The binder covers a patch of bacterial glutamate racemase made of an exposed β-strand edge and the helices and loops on either side. The enzyme supplies D-glutamate for the cell wall.

Target sequence: MVAPLGDARGAQSESRGADEKPVGVFDSGVGGLSVLRAIRQELPHEHFLYVADSACAPYGERTAAFVADRAGTITDFLVQQGAKAVVVACNTATGAAVESLRARFAIPIVAIEPAIKPAAARSRSRVVGVLATTGTLSSPNMSKLLANYGADVEFIVQPCPGLADQVEKGALTSDDTRLLVTRYVKPIVDKGADILVLGCTHYPFLRPLIEDVAGPGVDVVDPATAVARELRRRLETSRLLIETADAGTEQFWTTGKVGEVEAIVRQLWGRRVDVLPLGGSA

Starting binder, a 70-residue minibinder: KVRVELLGAGLSPKEIKKLKRKIARNLKKLGGFTFRFKTPDGLDIFVSDDDFDDDDDDDDILYLLIKFKQ

The two are predicted to dock like this:
């Protein structure tokens, strides 16, 4: 007869060790799902908590102070939910808030940077287009990237008001979305760009349309894979990388109207998932 | 030799001016950079960071030029 070593303690051993705690991921809205997709592919066993700040989305035309306050509030929520690390899956929030988040919170904060360095290295025409929000373009980090990697490169930068809103609505192929993409992309192509940097986490969901408008001579790049690899590296160096081989889980939260956001999350994520209201009682 | 051209499609002239000023201030903080403006009609306008002020361009396309140091 085998002694039941784990029957009482085994059930309670579902408590998480440090490596089994989730990674928090947030964006102003649903745009960060483009980053989460790459992160899940890189890290199939990690558990994720995703927050869409949909009541305040998009961030791109908000003040830096407003965005930093939102990022701090959401990061605090993720830490309270037990996150072992947080990914800022929003270019605008990275530019506005990442320094303050790293000063306030002891866990690793992984940020997203536009793919300026690889674009500058790869461009043959030496003309590189950048689609981003006004908040991202006005950030000191964007100016630093352009200055550091811009030798012999001409950057054509275009703010894209309204474009992130189309992704937030799930309107990826509408006539209105095509008009906006054409308005923002065509002038960049006409100036001879051979690389187009997606400087907002919403824009990868519009990649097929952007590529159609830009034509075959323009490579479209985004940083999602690089962010996923950086998250892996940070988890490894902090000894937080999950050790189990079980499939990882996701839990989704929004500050917006749950039914509306859930429909869009299911569309963009491609699975039937539930979205919880942020600020609900635990 | 960094050239940054700001396209203003979808923005008002006031919004373009505000963004241009913010980008220029951030580039100045990196120390010693100059700006070179290229107008829509193809003229290059050369401006150093010592000469940069809040110049307006009437077009919805703004140019920020960085002086090439020899």
């Amino acid at each position: 007869m085998v002694a039941p070593l784990g029957d009482a303690r085994g059930a309670q051993s579902e408590s998480r060790g440090a490596d089994e705690k989730p990674v928090g991921v947030f964006d102003s809205g649903v745009g960060g799902l483009s980053v989460l997709r790459a992160i899940r592919q890189e890290l199939p066993h990690e558990h994720f908590l995703y927050v869409a700040d949909s009541a305040c989305a998009p961030y791109g035309e908000r003040t830096a102070a407003f965005v930093a306050d939102r990022a701090g509030t959401i990061t605090d929520f993720l830490v309270q939910q037990g996150a072992k690390a947080v990914v800022v899956a929003c270019n605008t929030a990275t530019g506005a808030a990442v320094e303050s988040l790293r000063a306030r919170f002891a866990i690793p904060i992984v940020a997203i940077e536009p793919a300026i360095k690889p674009a500058a290295a790869r461009s043959r025409s030496r003309v590189v287009g950048v689609l981003a929000t006004t908040g991202t373009l006005s950030s000191p980090n964007m100016s630093k990237l352009l200055a550091n990697y811009g030798a012999d490169v001409e950057f054509i930068v275009q703010p894209c008001p309204g474009l992130a809103d189309q992704v937030e609505k799930g309107a990826l192929t509408s006539d209105d979305t095509r008009l906006l993409v054409t308005r923002y992309v065509k002038p960049i192509v006409d100036k001879g760009a051979d690389i187009l940097v997606l400087g907002c986490t919403h824009y990868p969901f519009l990649r097929p349309l952007i590529e159609d408008v830009a034509g075959p001579g323009v490579d479209v790049v985004d940083p999602a894979t690089a962010v996923a690899r950086e998250l892996r590296r940070r988890l490894e160096t902090s000894r937080l990388l999950i050790e189990t081989a079980d499939a990882g889980t996701e839990q989704f939260w929004t500050t917006g109207k749950v039914g509306e956001v859930e429909a869009i999350v299911r569309q963009l994520w491609g699975r039937r998932v539930d979205v919880l209201p942020l600020g609900g009682s635990a | 030799k960094v050239r940054v051209e700001l396209l203003g499609a979808g923005l008002s002239p006031k919004e373009i001016k505000k963004l241009k000023r913010k980008i220029a201030r951030n580039l100045k903080k990196l120390g010693g950079f100059t700006f070179r403006f290229k107008t829509p009609d193809g003229l290059d306008i050369f401006v150093s960071d010592d000469d940069f002020d809040d110049d307006d361009d009437d077009d919805d396309i703004l140019y920020l030029l960085i002086k090439f140091k020899q």

In the starting complex, the binder's first strand pairs with the target's strand at Phe155 and Val157. The loop that follows reaches the target's Pro159, Pro161, Arg183 and Tyr184, and the binder's first helix lies along the target from Leu137 to Ser143. All structures and effects on binding here are computed estimates, and none has been tested by experiment.

Each variant is built on the best design so far and compared with it. Swaps are always in the binder.

Is the Leu19 to Phe variant a stronger binder?

Result: No, it is predicted to be weaker. Leu19, on the first helix, rests against the target's Leu137 and Ser138. With Phe there, the model cannot place the binder reliably, so the new contacts are unknown. A rigid aromatic ring may be too bulky for the space that leucine fills. The starting design remains the best so far.

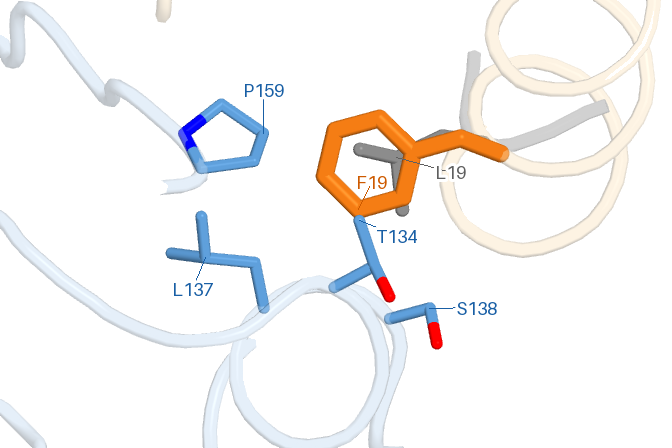
Leu19 to Phe beside the target's Thr134, Leu137, Ser138 and Pro159, with the old side chain in gray, the new one in orange and target residues in blue. Dashes in these pictures mark polar contacts in a single prediction; a bond that most other predictions lack is treated as absent in the text.

How does Lys22 to Arg alter the way the binder recognises the target?

Result: Predicted recognition is about the same. Lys22, also on the first helix, lies against the target's Ser138, and Arg does likewise. Both are long and positively charged, and the larger head of arginine finds no new partner. Lys22 stays.

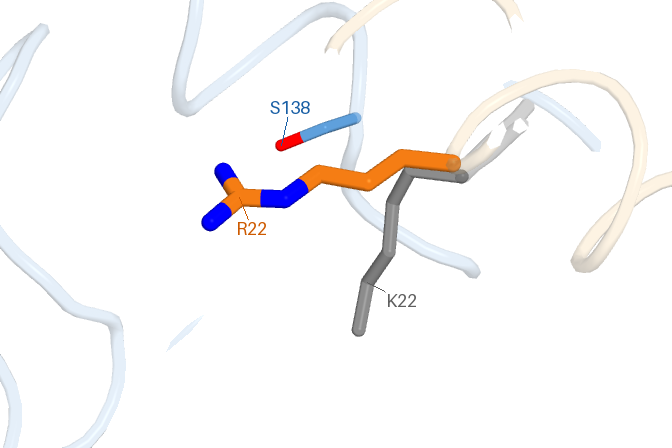
Lys22 to Arg next to the target's Ser138.

After Glu5 to Arg, does the binder attach to the target better than before?

Result: Yes, it is predicted to attach better. Glu5, in the first strand, forms a salt bridge with the target's Lys191 but sits close to the like-charged Glu154. Arg makes its salt bridge with Glu154 instead. It keeps the backbone hydrogen bonds to Phe155 and Val157 and still lies against Ile156 and Lys191. Elsewhere, the binder's Leu65 gains contact with the target's Ala147.

Turning repulsion from Glu154 into attraction probably outweighs the loss of the bridge to Lys191. This variant becomes the best design so far.

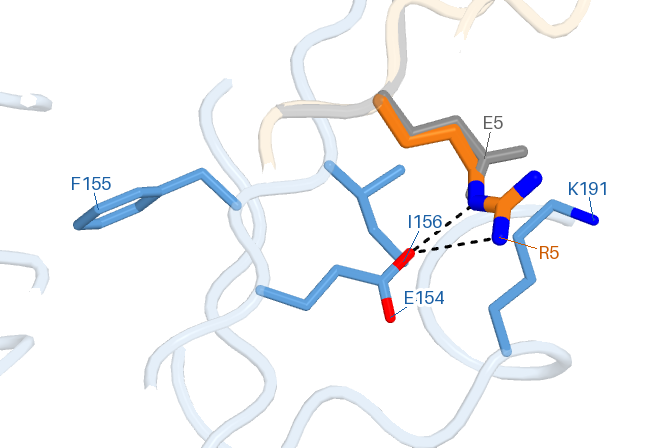
Glu5 to Arg among the target's Glu154, Phe155, Ile156 and Lys191.

Would Leu30 to Gln hurt how this binder sticks to the target?

Result: Yes, it is predicted to hurt. Leu30, in the loop after the first helix, touches the target's Ser143 and Lys144, whereas Gln touches Lys144 and Ala147. The binder's Asn26 also loses its hydrogen bond to the backbone of the target's Ser139, and Leu65 leaves Ala147. In this setting, the polar side chain seems to seat the end of the helix less well. The swap is set aside.

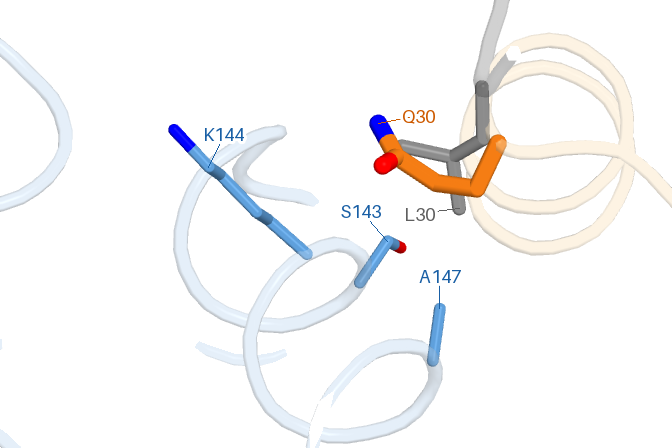
Leu30 to Gln with the target's Ser143, Lys144 and Ala147.

Is Leu30 to Gln together with Arg36 to Glu a favourable change for binding the target?

Result: Yes, the prediction is strongly favourable. Gln30 now keeps leucine's contacts with the target's Ser143 and Lys144 and adds Ala147. Position 36, in the second strand, has no consistent contact with the target as either Arg or Glu. The binder's Ile23 comes against the target's Leu137, and Phe35 against Ala147. Meanwhile the start of the first strand loosens, losing backbone hydrogen bonds to Asp152 and Val153 and the contact between binder Val2 and target Phe155.

Since Gln30 alone is predicted to hurt, Glu36 makes the difference in this pairing, perhaps by changing how the binder's own fold settles. Whether it would help without Gln30 is untested. Both swaps join Arg5 in the best design so far.

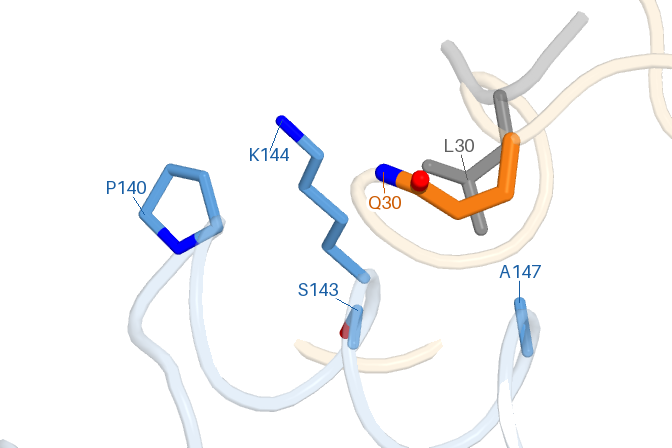
Leu30 to Gln in the double variant, with the target's Pro140, Ser143, Lys144 and Ala147.

Would you expect Lys1 to Met with Val2 to Leu to help this binder engage the target?

Result: No, the pair is predicted to hinder engagement greatly. Lys1, at the binder's tip, only grazes the target's Gly150, Ala151 and Asp152, while Met forms a backbone hydrogen bond with Asp152. Val2 touches Ala147 and Gly150, and the longer Leu also reaches Leu146 and Phe155. The binder's Leu7 gains a hydrogen bond to Gln158 too.

However, the binder's Phe33 and Phe35 both lose the target's Ala147. A closer fit at the tip may come at the expense of the second strand, though this variant cannot separate the two swaps. Neither is kept.

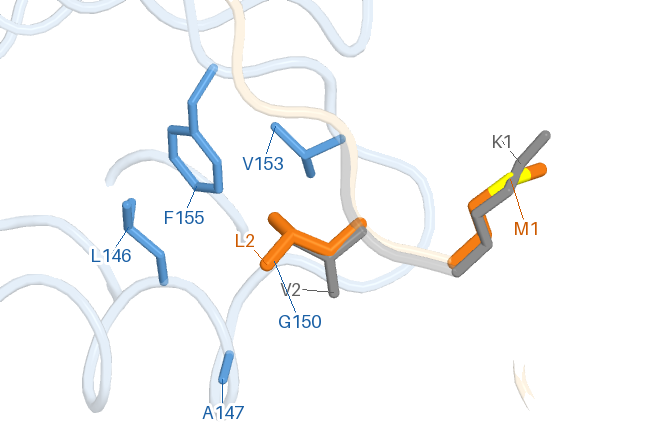
Val2 to Leu and Lys1 to Met, with the target's Leu146, Ala147, Gly150, Val153 and Phe155.

Is the Pro40 to Asp variant a stronger binder?

Result: No, the model makes it a weaker one. Position 40 lies in a loop, and neither residue has a lasting contact with the target. The binder's Leu7 gains the hydrogen bond to Gln158, while Val4 loses the target's Leu146. Proline restricts the backbone, so removing it may loosen the loop, but the contacts give no clear explanation. Pro40 stays.

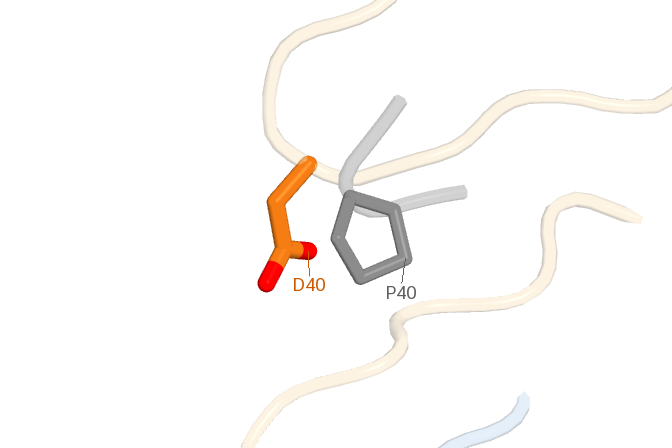
Pro40 to Asp, with the old binder laid onto the new pose and no target residue near enough to draw.

How does Asn26 to Leu alter the way the binder recognises the target?

Result: Predicted recognition worsens sharply. Asn26, on the first helix, hydrogen bonds to the backbone of the target's Ser138 and rests against Pro140. The Leu variant yields no trustworthy model of the complex. Leucine is similar in size but its side chain cannot hydrogen bond, so it probably leaves that backbone group covered and without a partner. Asn26 is retained.

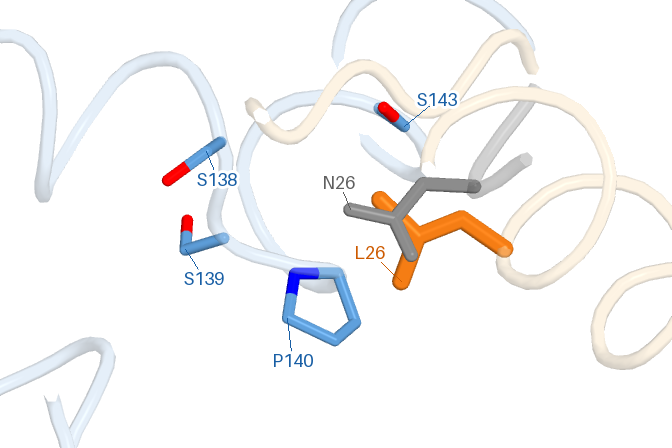
Asn26 to Leu, laid onto the earlier design's pose, with the target's Ser138, Ser139, Pro140 and Ser143.

After Arg3 to Tyr and Gly8 to Ile, does the binder attach better than before?

Result: No, it is expected to attach far less well. Arg3 lies against the target's Glu154 and pairs its backbone with Phe155. Gly8, just past the first strand, brushes Gln158. How the variant sits on the target is too uncertain to read new contacts. Tyr removes a positive charge beside an acidic residue, and Ile puts a branched side chain where the backbone may need glycine's freedom. Either could be responsible, and both are dropped.

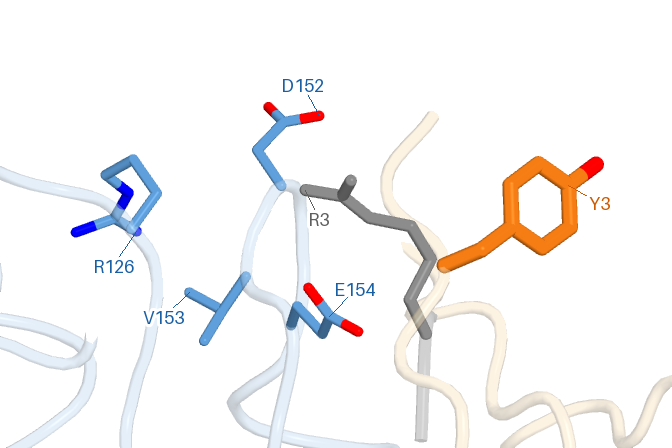
Arg3 to Tyr, laid onto the earlier design's pose, with the target's Arg126, Asp152, Val153 and Glu154.

Would Asp59 to Gln hurt how this binder sticks to the target?

Result: Yes, it is predicted to hurt a great deal. Position 59, in an acidic stretch on the second helix, makes no regular contact with the target before or after. The start of the first strand regains its backbone bonds to the target's Asp152 and Val153 and its contact with Phe155, but the binder's Phe35 loses Ala147. The effect appears indirect, perhaps through the binder's shape or charge. Asp59 stays.

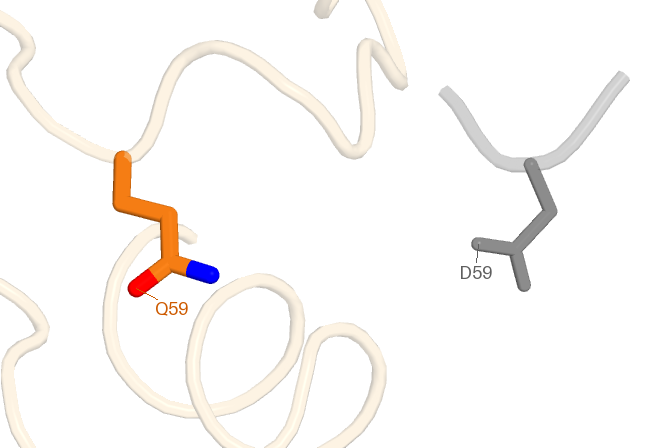
Asp59 to Gln, with the old binder laid onto the new pose and no target residue within drawing range.

Is Lys22 to Gln with Asp44 to Pro a favourable change for binding the target?

Result: No, it is computed to be very unfavourable. Gln22 touches the target's Ser138 just as Lys does, and position 44, in the third strand, does not engage the target in either form. The first strand regains contact with Phe155 and a backbone bond to Val153, but the binder's Ile23 loses Leu137 and Phe35 loses Ala147.

Proline lacks a backbone NH and often disrupts strands, which makes it a plausible cause. The loss of charge at position 22 cannot be ruled out, however. Neither swap is carried forward.

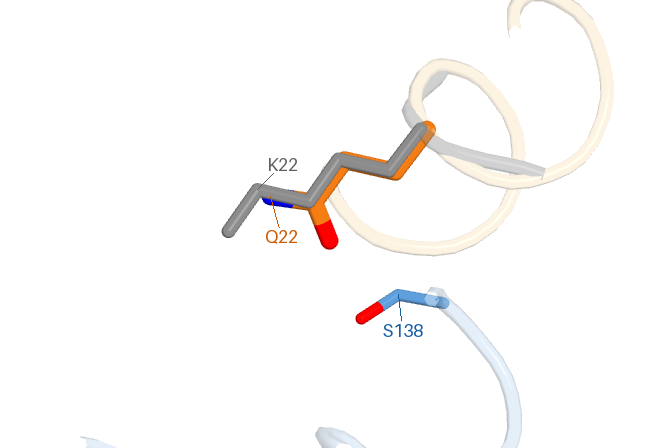
Lys22 to Gln beside the target's Ser138.

Would you expect Leu65 to Met to help this binder engage the target?

Result: No, it should hinder engagement considerably, according to the model. In the best design so far, Leu65 on the second helix no longer holds a contact with the target, and Met makes none. Leu7 gains the hydrogen bond to the target's Gln158, while Phe35 again leaves Ala147. The more flexible methionine may support the binder's fold less well. Leu65 remains.

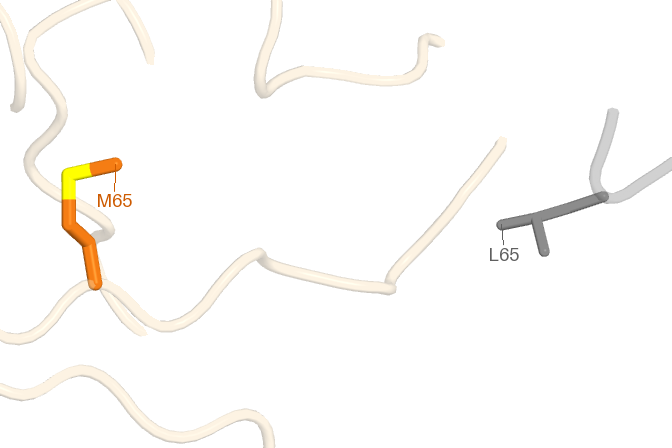
Leu65 to Met, with the old binder laid onto the new pose and no target residue close enough to show.

Is the Ile16 to Leu variant a stronger binder?

Result: No, it is predicted to be much weaker. Neither residue at this first-helix position has a stable contact with the target. The binder's Val2 gains the target's Phe155 and Leu19 gains Leu137, but Gln30 loses Ser143 and Phe35 loses Ala147. Ile and Leu differ only in branching, which may be enough to shift the helix against the rest of the binder. Ile16 is kept.

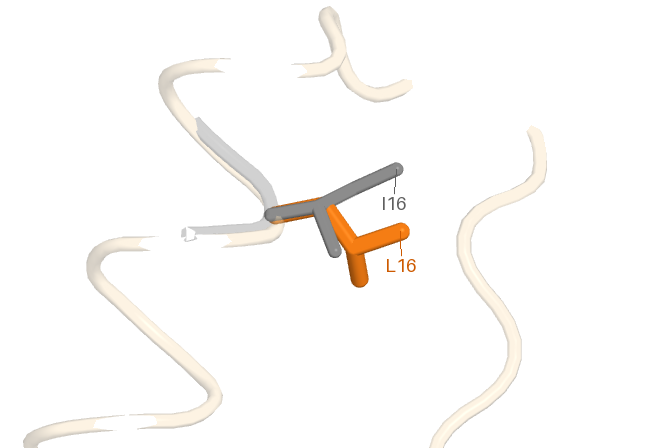
Ile16 to Leu, with no target residue near enough to draw.

How does Lys1 to Met on its own alter the way the binder recognises the target?

Result: Predicted recognition worsens. Met again trades lysine's glancing contacts for a backbone hydrogen bond with the target's Asp152, and the first strand gains contacts with Val153, Phe155 and Gln158. In exchange, the binder's Leu7 loses Pro187, Ile23 loses Leu137 and Phe33 loses Ala147. Extra strand pairing apparently fails to make up for the lost nonpolar contacts. The drop is smaller than with Leu2 present, suggesting that Leu2 adds a cost of its own. Lys1 stays.

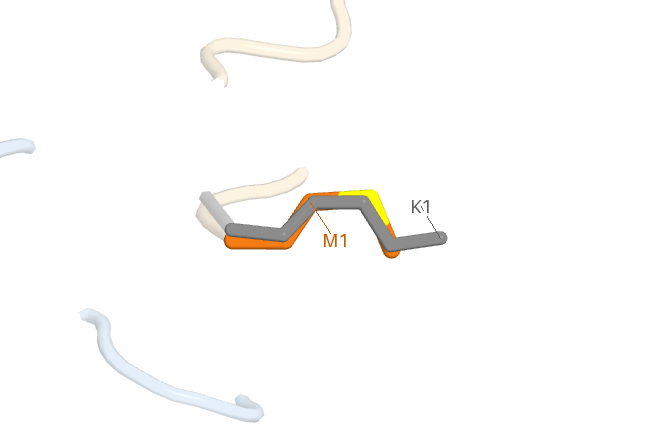
Lys1 to Met, with no target residue within drawing range.

After Val2 to Leu and Phe52 to Asp, does the binder attach better than before?

Result: No, predicted attachment is far poorer. Leu2 again adds the target's Leu146 and Phe155 to valine's contacts with Ala147 and Gly150. Position 52, in a loop, has no persistent target contact as Phe or Asp. Leu7 gains the bond to Gln158, but the binder's Val4 loses Leu146 and Phe35 loses Ala147. Leu2 may crowd its neighbours, though replacing an aromatic ring with a charge could also unsettle the fold. Both swaps are discarded.

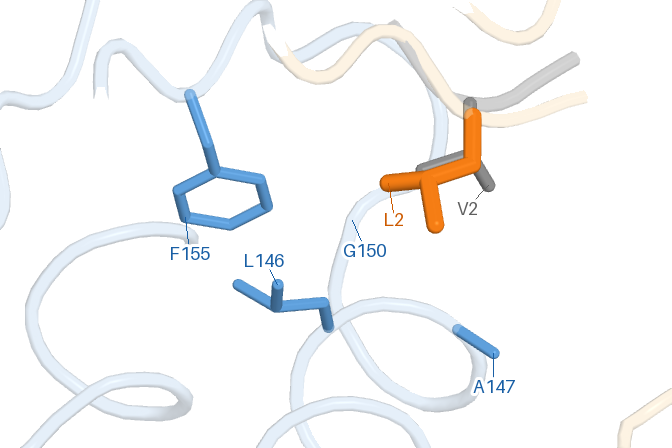
Val2 to Leu with the target's Leu146, Ala147, Gly150 and Phe155.

Would Leu7 to Met with Phe35 to Arg hurt how this binder sticks to the target?

Result: Yes, the predicted harm is large. At the end of the first strand, Met7 keeps leucine's backbone pairing with the target's Val157 and its contacts with Ile156, Gln158 and Lys191, but misses Pro187. Arg35 gives up the contact that Phe makes with Ala147, whose methyl group offers little to a charged side chain. The binder's tip regains its bond to Asp152 and its contact with Phe155. Each swap removes a nonpolar contact, so either may contribute, and neither is kept.

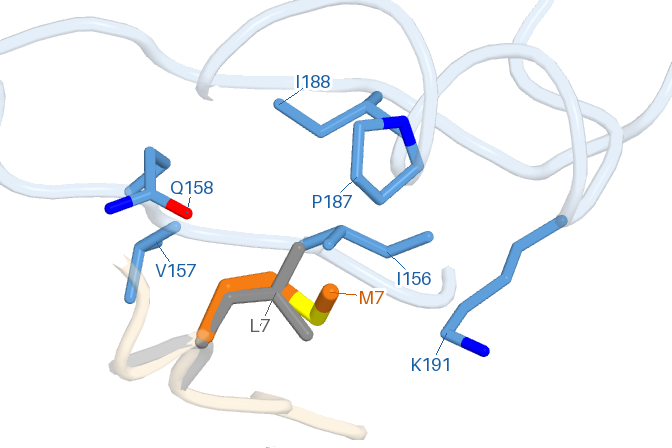
Leu7 to Met with the target's Ile156, Val157, Gln158, Pro187, Ile188 and Lys191.

The best design overall carries Glu5 to Arg, Leu30 to Gln and Arg36 to Glu. It is predicted to bind far better than the starting design, and its interface is modelled with confidence.

Final sequence: KVRVRLLGAGLSPKEIKKLKRKIARNLKKQGGFTFEFKTPDGLDIFVSDDDFDDDDDDDDILYLLIKFKQ

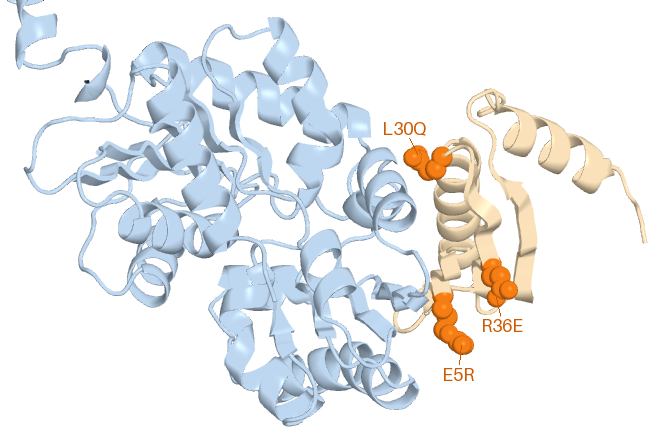
The whole final complex, with the target in pale blue, the binder in pale orange and the side chains that differ from the start as orange spheres.

For this target, the predictions favour a binder strand paired with the target's Phe155 and Val157 through the backbones of positions 3, 5 and 7. Position 5 does better with a positive side chain that can reach Glu154, even with Lys191 nearby. The favoured design has nonpolar Val2, Val4, Leu6 and Leu7 along this strand, followed by Ala9 against the target's Arg183 and Tyr184 and Leu11 against Pro159 and Pro161.

On the binder's first helix, the predictions favour Leu over an aromatic ring at 19 and a hydrogen-bonding Asn at 26 for the backbone of the target's Ser138. Ile23 and Leu27 cover Leu137 and Ser143, and position 22 accepts Lys or Arg. Gln30 is favoured only in company with Glu36. The rings of Phe33 and Phe35 cover the target's Ala147, and the Phe35 contact disappears in every large predicted setback whose contacts can be read.

The predictions argue against tightening the binder's tip at the cost of these nonpolar contacts. They also call for care away from the interface, where swaps at Ile16, Pro40, Asp59 and Leu65 each weaken predicted binding without touching the target.